Client: The target is a hemerythrin-like domain-containing protein from Sphingopyxis.

Target sequence: MPFVHEMRRLRAEHAELARLSRQLADLLEASAAPPSTEIEPIRAQLRDTLTRHLKCEDWALYPRLRAAGETDAARLARDFADAMGHVADDYDAYDRRWPPARVAAEWPAFRAESRAMLAALDERMERENRELYPLVDRLAEQGLQPSR

Starting binder sequence: DDDDEEEEEEEEERARMIREAASRLRRLRRRGANSEAVRELTVLLKIIQSTRGHYSLAILRYLLRQARRVERRAQ

Backbone model:
């Protein structure tokens, strides 16, 4: 049952990321930059939660799926691994481009790039929820283990 | 070894996506359909074009998808 706990954790992290994404998106509705004391705590939580989530998927989930020996599962895992690597790098670069002083000085540009970045994260999580995680649940129910 | 060719193909695909998004946004502005969404996408396009790093296909797909959506709604 340890794999069931991993999947529960991954789904809980998706819910947390979705809540944080909505909080940031709500702040982006403002016509002028809110104080950094409102924005930066949300950005820090999103960065930290996303980093942990991606590490969990990198370390626990995708190698196991690739080793499962099923053609569809292996293909799906490769597609998600490629997307994850790019999304993680893109998020890190985006986050570094926007120190608080720049956010205040260039609010419309920060809004535009942030909305694009949040949309990319949402699309990835939606695909994982719809396509990947149900497949993993089914494999776990059947008792299929890649290390056998 | 085909790694260089794959990278060139990806860069060409990125360039095509950027050109299509730019063309759609330019048509909207010429028609006077310069909504807040069109202005924001124009800002995003400028960031992508002026940034020394490049963006993932996911960001470019978002840009192109939104440009297509706004154009359809402007009809």

Consultant: The structures and binding effects discussed here may be plausible, but all are computed and none is measured.

Client: The first variant combines V43Q and L44S in the binder's second helix. V43 rests against target A109, and L44 against target A112 and A116. How does it fare?

Consultant: It scores far below the starting design, which remains the running best. No reliable bound arrangement emerges. Polar side chains probably suit this alanine-rich surface poorly, though the two substitutions cannot be judged separately.

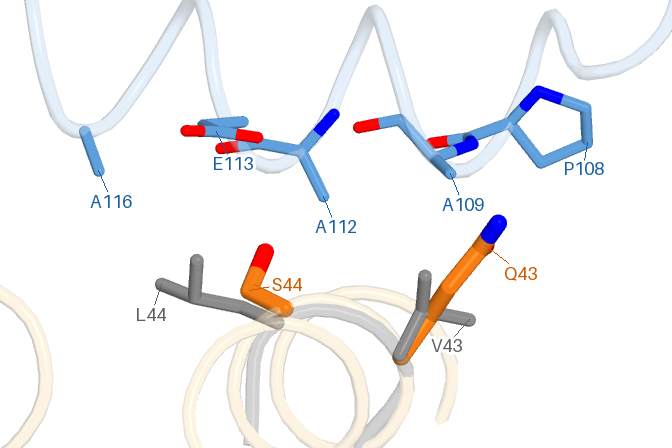
V43Q and L44S, overlaid on the earlier pose near target A109, A112 and A116, with old side chains gray, new ones orange and target residues blue. In every panel, a dashed line is a polar contact in that particular model; some don't hold up in repeat predictions, and the text doesn't count them.

Client: What about E40D in the same helix? E40 lies against target A112 and R115 and forms a salt bridge with R115.

Consultant: That is predicted to be deleterious. D40 pairs with both R111 and R115 on the target but loses the packing. Aspartate is shorter and favors helices less than glutamate, and either difference could contribute.

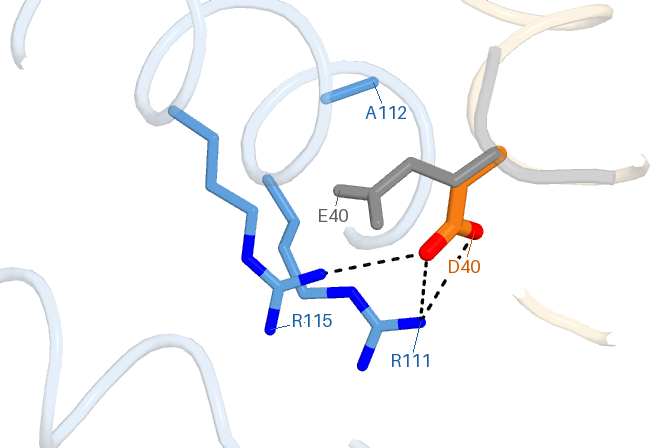
E40D beside target R111, A112 and R115.

Client: And E36T with I59R? E36, in the second helix, pairs with target R111, while I59, in the third, contacts target A116 and M117.

Consultant: This variant is a poorer predicted binder. T36 makes no lasting contact. R59 keeps the old neighbors and forms salt bridges with target D90 and E113, but approaches the positive R97. Binder L44 gains contact with E113, while E40 and I47 lose some packing. The lost R111 pairing and the charge repulsion may outweigh the gains.

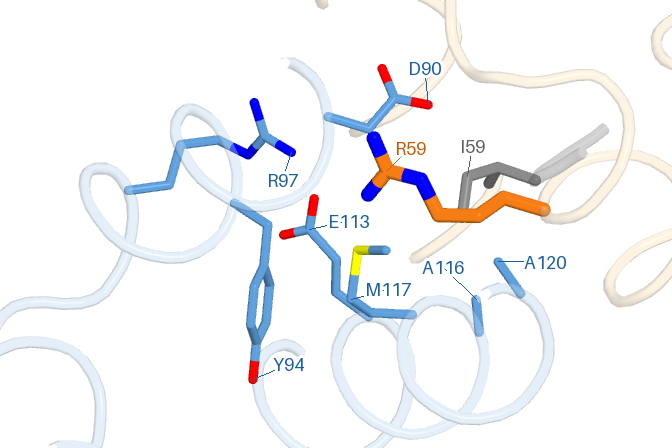
I59R among target D90, R97, E113, A116 and M117.

Client: Suppose we combine V43A and Y55V. V43 touches target A109, and Y55, in the loop before the third helix, lies against target R97 and E113 and hydrogen-bonds to both.

Consultant: The pair is predicted to be beneficial, and both substitutions enter the running best. A43 still meets A109, while V55 only grazes target D90. Binder E40 gains a salt bridge with R111, L44 reaches E113 and I47 reaches R97, although E40 loses its packing on A112 and R115, and I47 leaves A109. Smaller side chains may let the helix settle differently, but neither substitution can take sole credit.

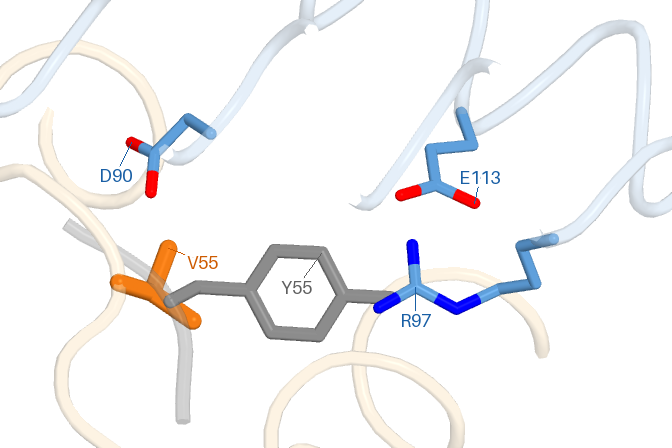
Y55V near target D90, R97 and E113.

Client: How do R61Q and Y62F do in the third helix? In the running best, R61 forms a salt bridge with target E123, and Y62 covers target R115, A116 and A119.

Consultant: They are predicted to be strongly damaging. F62 keeps the same neighbors, whereas Q61 hardly reaches E123. The missing charge pair is the likelier cause, though removing the tyrosine hydroxyl may also matter.

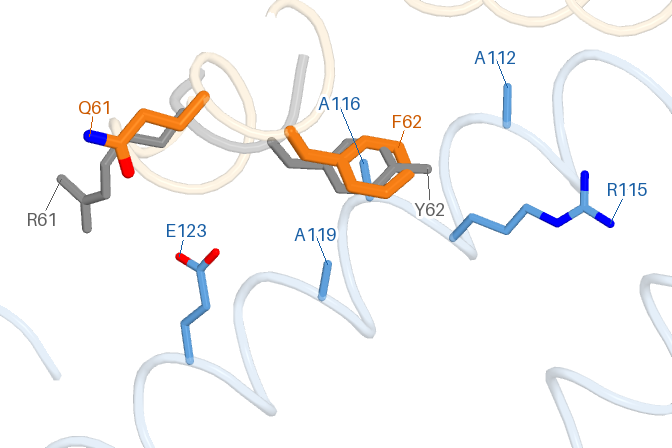
R61Q and Y62F with target R115, A116, A119 and E123.

Client: What happens with L44Y and S56L? L44 sits on target A112, E113 and A116, and loop residue S56 hydrogen-bonds to target D90 through both backbone and side chain.

Consultant: The result is a much poorer predicted binder, with no dependable pose. Tyrosine may fit badly where leucine sat, and leucine at 56 cannot replace serine's side-chain hydrogen bond. Either could be responsible.

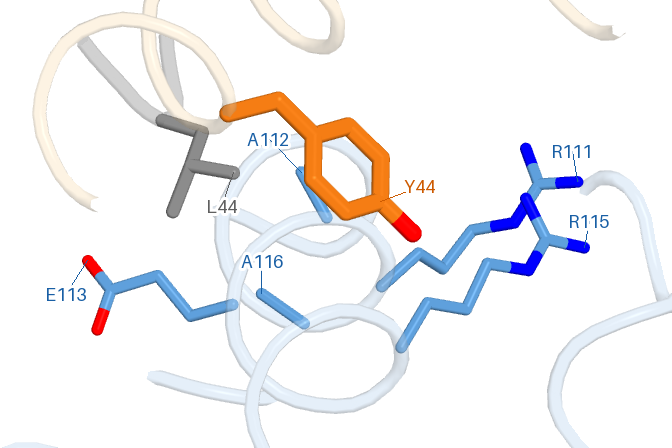
L44Y beside target A112, E113 and A116.

Client: And L44I alone, at that same contact with target A112, E113 and A116?

Consultant: It scores far below the running best, and its placement on the target is uncertain. Isoleucine is as large and hydrophobic as leucine but branches closer to the backbone, so this site seems to select for shape as well.

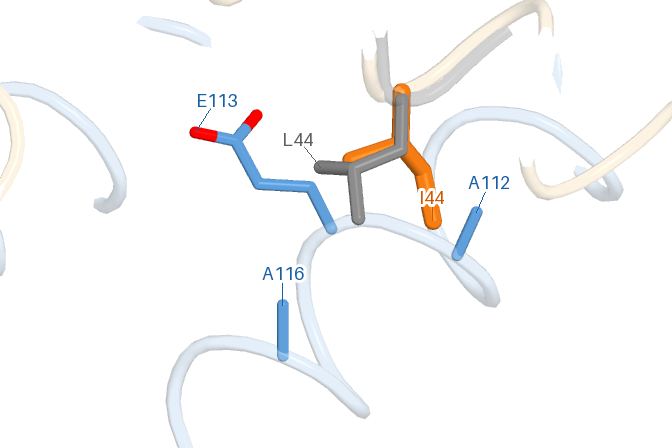
L44I overlaid on the earlier pose, with target A112, E113 and A116.

Client: What does R61Y do on its own, replacing the arginine that pairs with target E123?

Consultant: It is predicted to be highly deleterious. Y61 makes no consistent contact with the target. Both tyrosine and glutamine remove the positive charge, which suggests that the salt bridge matters.

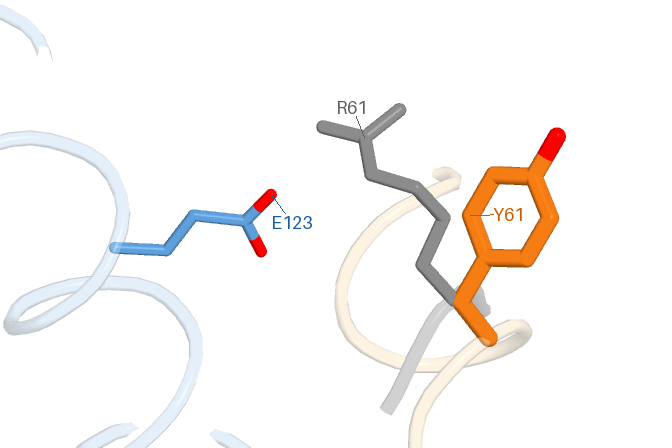
R61Y near target E123.

Client: Consider Y62D with R65K, both in the third helix. Y62 lies over target R115, A116 and A119, while R65 has no stable contact in the running best.

Consultant: Together they are predicted to be severely damaging, and no trustworthy complex forms in the model. I suspect Y62D, since it puts a small charged group where a ring covered two alanines, but its effect is not isolated.

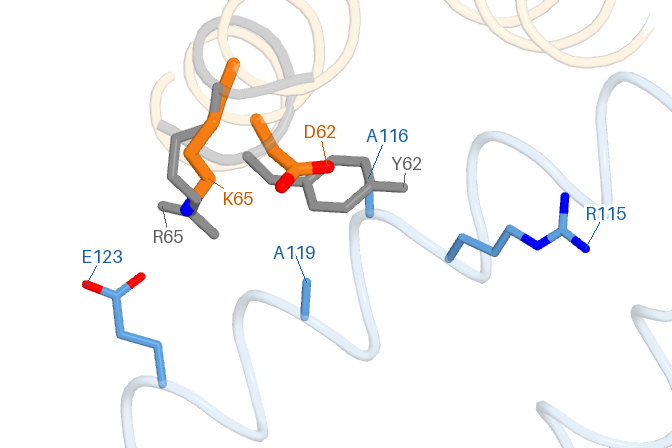
Y62D and R65K with target R115, A116, A119 and E123.

Client: What about A58P, early in the third helix, where the alanine touches target A120?

Consultant: This is predicted to be advantageous and is carried into the running best. P58 keeps A120 and adds contact with target E123, although binder R61 now lies near the like-charged target R127. Proline often fits the first turn of a helix, so it may steady the backbone while extending the contact surface.

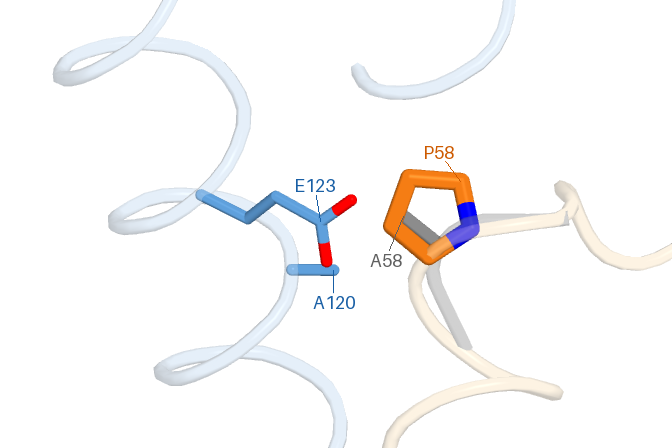
A58P beside target A120 and E123.

Client: How about E40M with I59M? E40 now touches target P108 and pairs with R111 and R115, while I59 rests on target A116, M117 and A120.

Consultant: The variant scores far below the running best and has no convincing pose. Methionine cannot form E40's salt bridges, and at 59 it is more flexible than isoleucine. Both could contribute.

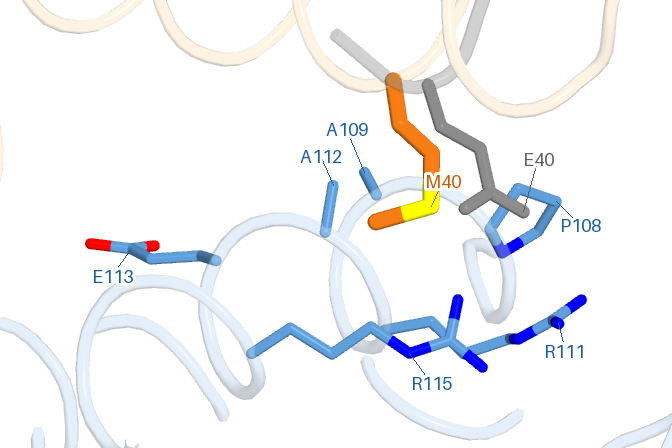
E40M overlaid on the earlier pose, near target P108, R111 and R115.

Client: And L44E with I59L? L44 contacts target A112, E113 and A116, and I59 contacts target A116, M117 and A120.

Consultant: This is a far poorer predicted binder, again without a reliable pose. Glutamate would bring negative charge onto the alanines and next to target E113, which could be enough. The pair does not show whether leucine alone works at 59.

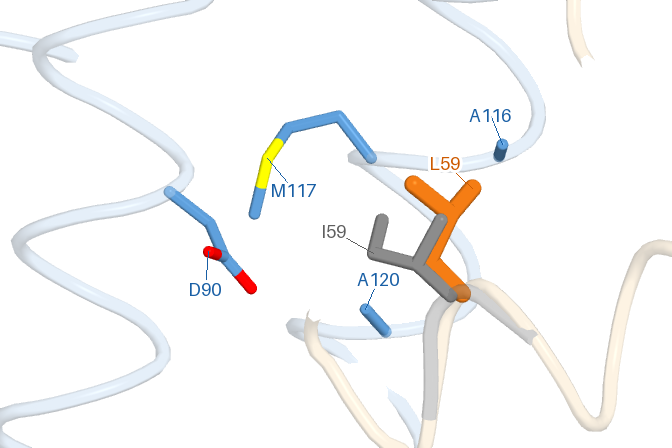
I59L overlaid on the earlier pose, with target A116, M117 and A120.

Client: Back in the loop, V55 only brushes target D90. What does V55K do?

Consultant: It is predicted to be strongly deleterious. K55 lies against target H86 and its backbone hydrogen-bonds to D90, but it forms no salt bridge. These added contacts do not explain the drop.

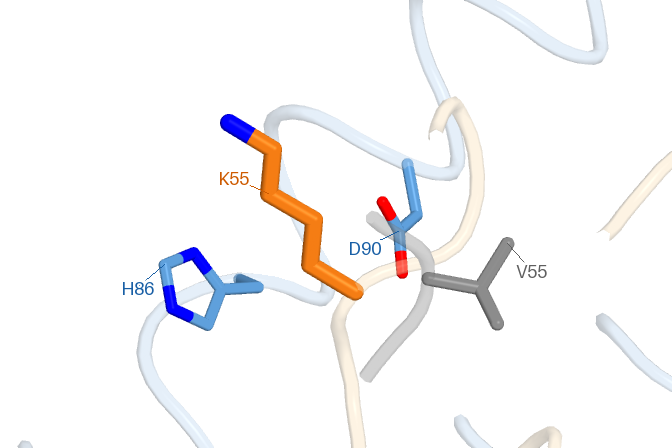
V55K with target H86 and D90.

Client: What about E40Q, where the glutamate meets target P108 and pairs with R111 and R115?

Consultant: It scores far below the running best. Q40 only skims target R111, A112 and R115. Elsewhere, binder I47 loses R97, I59 loses A120, and S56 loses its backbone hydrogen bond to D90. Glutamine is nearly the same size, so the negative charge probably helps hold the wider interface in place.

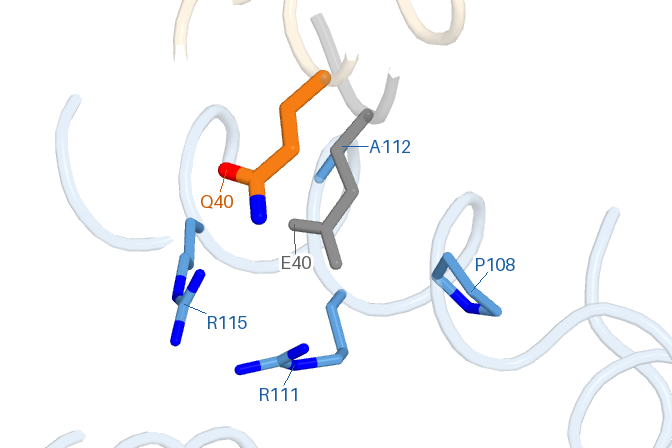
E40Q near target P108, R111, A112 and R115.

Client: How does T51R fare? T51, in the second helix, makes only slight contact with target R97.

Consultant: It is predicted to be neutral and is not kept. R51 forms a salt bridge with target D90 but also lies against the positive R97, so attraction and repulsion may cancel. Binder R61 is also no longer close to target R127.

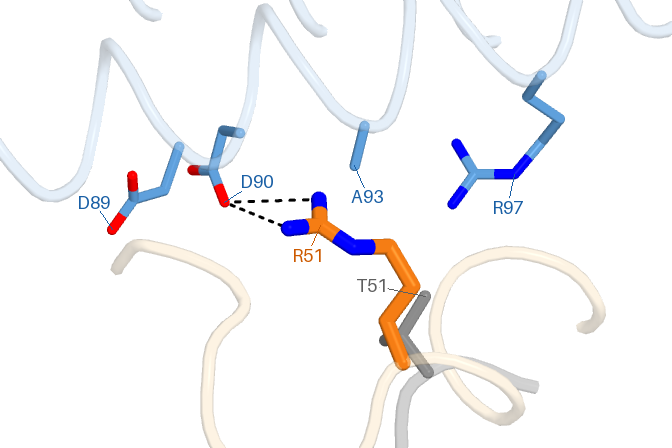
T51R beside target D90 and R97.

Client: And D3A with H54N? D3, in the first helix, has no persistent target contact, and loop residue H54 just grazes target D90.

Consultant: The pair is predicted to be tolerated, with no clear gain, so the running best stands. A3 makes no steady contact either, and N54 remains marginal to D90. Both positions appear peripheral.

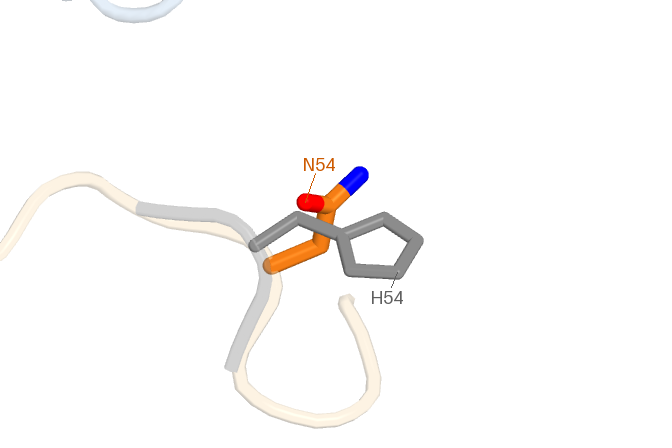
H54N, with no target residue close enough to be drawn.

Client: What about S56Y, at the loop serine whose backbone and side chain both hydrogen-bond to target D90?

Consultant: That gives a much poorer predicted binder. Y56 keeps the backbone bond and presses against target V87, D90 and A120, but the side-chain bond is gone. As the S56L variant also suggests, hydrophobic bulk seems a poor replacement for a small hydrogen-bond donor here.

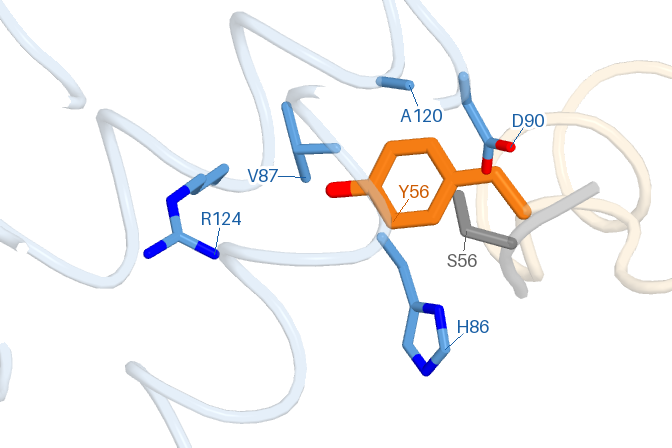
S56Y among target V87, D90 and A120.

Client: And E10Q, in the first helix, where the glutamate has no regular contact with the target?

Consultant: It scores about level with the running best and is not carried forward. Q10 makes no regular contact either, which probably explains why the charge matters little.

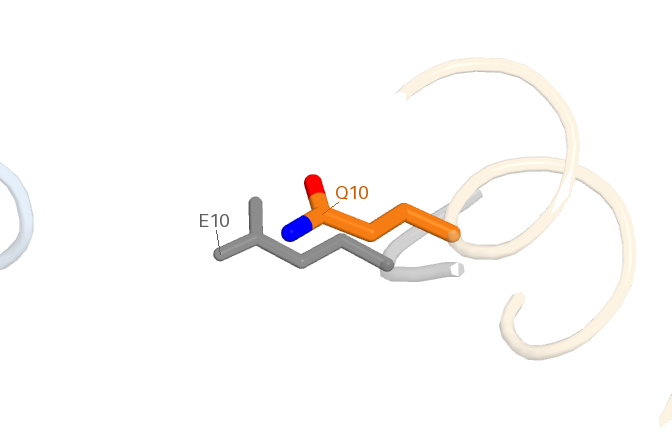
E10Q, with no target residue near enough to be shown.

Client: Which design comes out best overall?

Consultant: The one carrying V43A, Y55V and A58P. It is a far better predicted binder than the starting design, and its interface is modelled with confidence.

Final binder sequence: DDDDEEEEEEEEERARMIREAASRLRRLRRRGANSEAVRELTALLKIIQSTRGHVSLPILRYLLRQARRVERRAQ

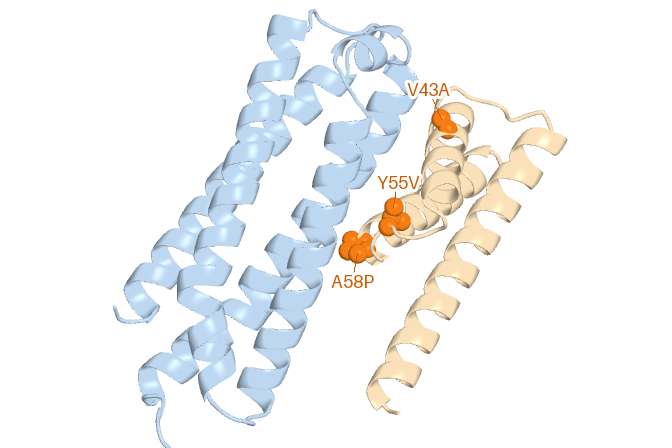
The final complex, with the target pale blue, the binder pale orange and the side chains that differ from the start as orange spheres.

Client: So what does this target want from a binder?

Consultant: The predictions favor hydrophobic side chains of the right shape over the target's alanine-rich helix. Binder L44 covers A112 and A116, I59 meets A116, M117 and A120, and Y62 covers R115, A116 and A119. The evidence is firmest for leucine at 44, since 59 and 62 change only alongside other positions. Binder I47 adds packing on R97 and E113.

Around that center, they favor specific polar partners: glutamate at 40 for target R111 and R115, with E36 also reaching R111, arginine at 61 for target E123, and serine at 56 for target D90. Proline at 58 is favored, as is the combination of alanine at 43 and valine at 55.

They argue against neutralizing 40 or 61, shortening 40, reshaping 44, and placing lysine at 55 or bulk at 56. New salt bridges bring no predicted gain in the variants that also put an arginine beside target R97.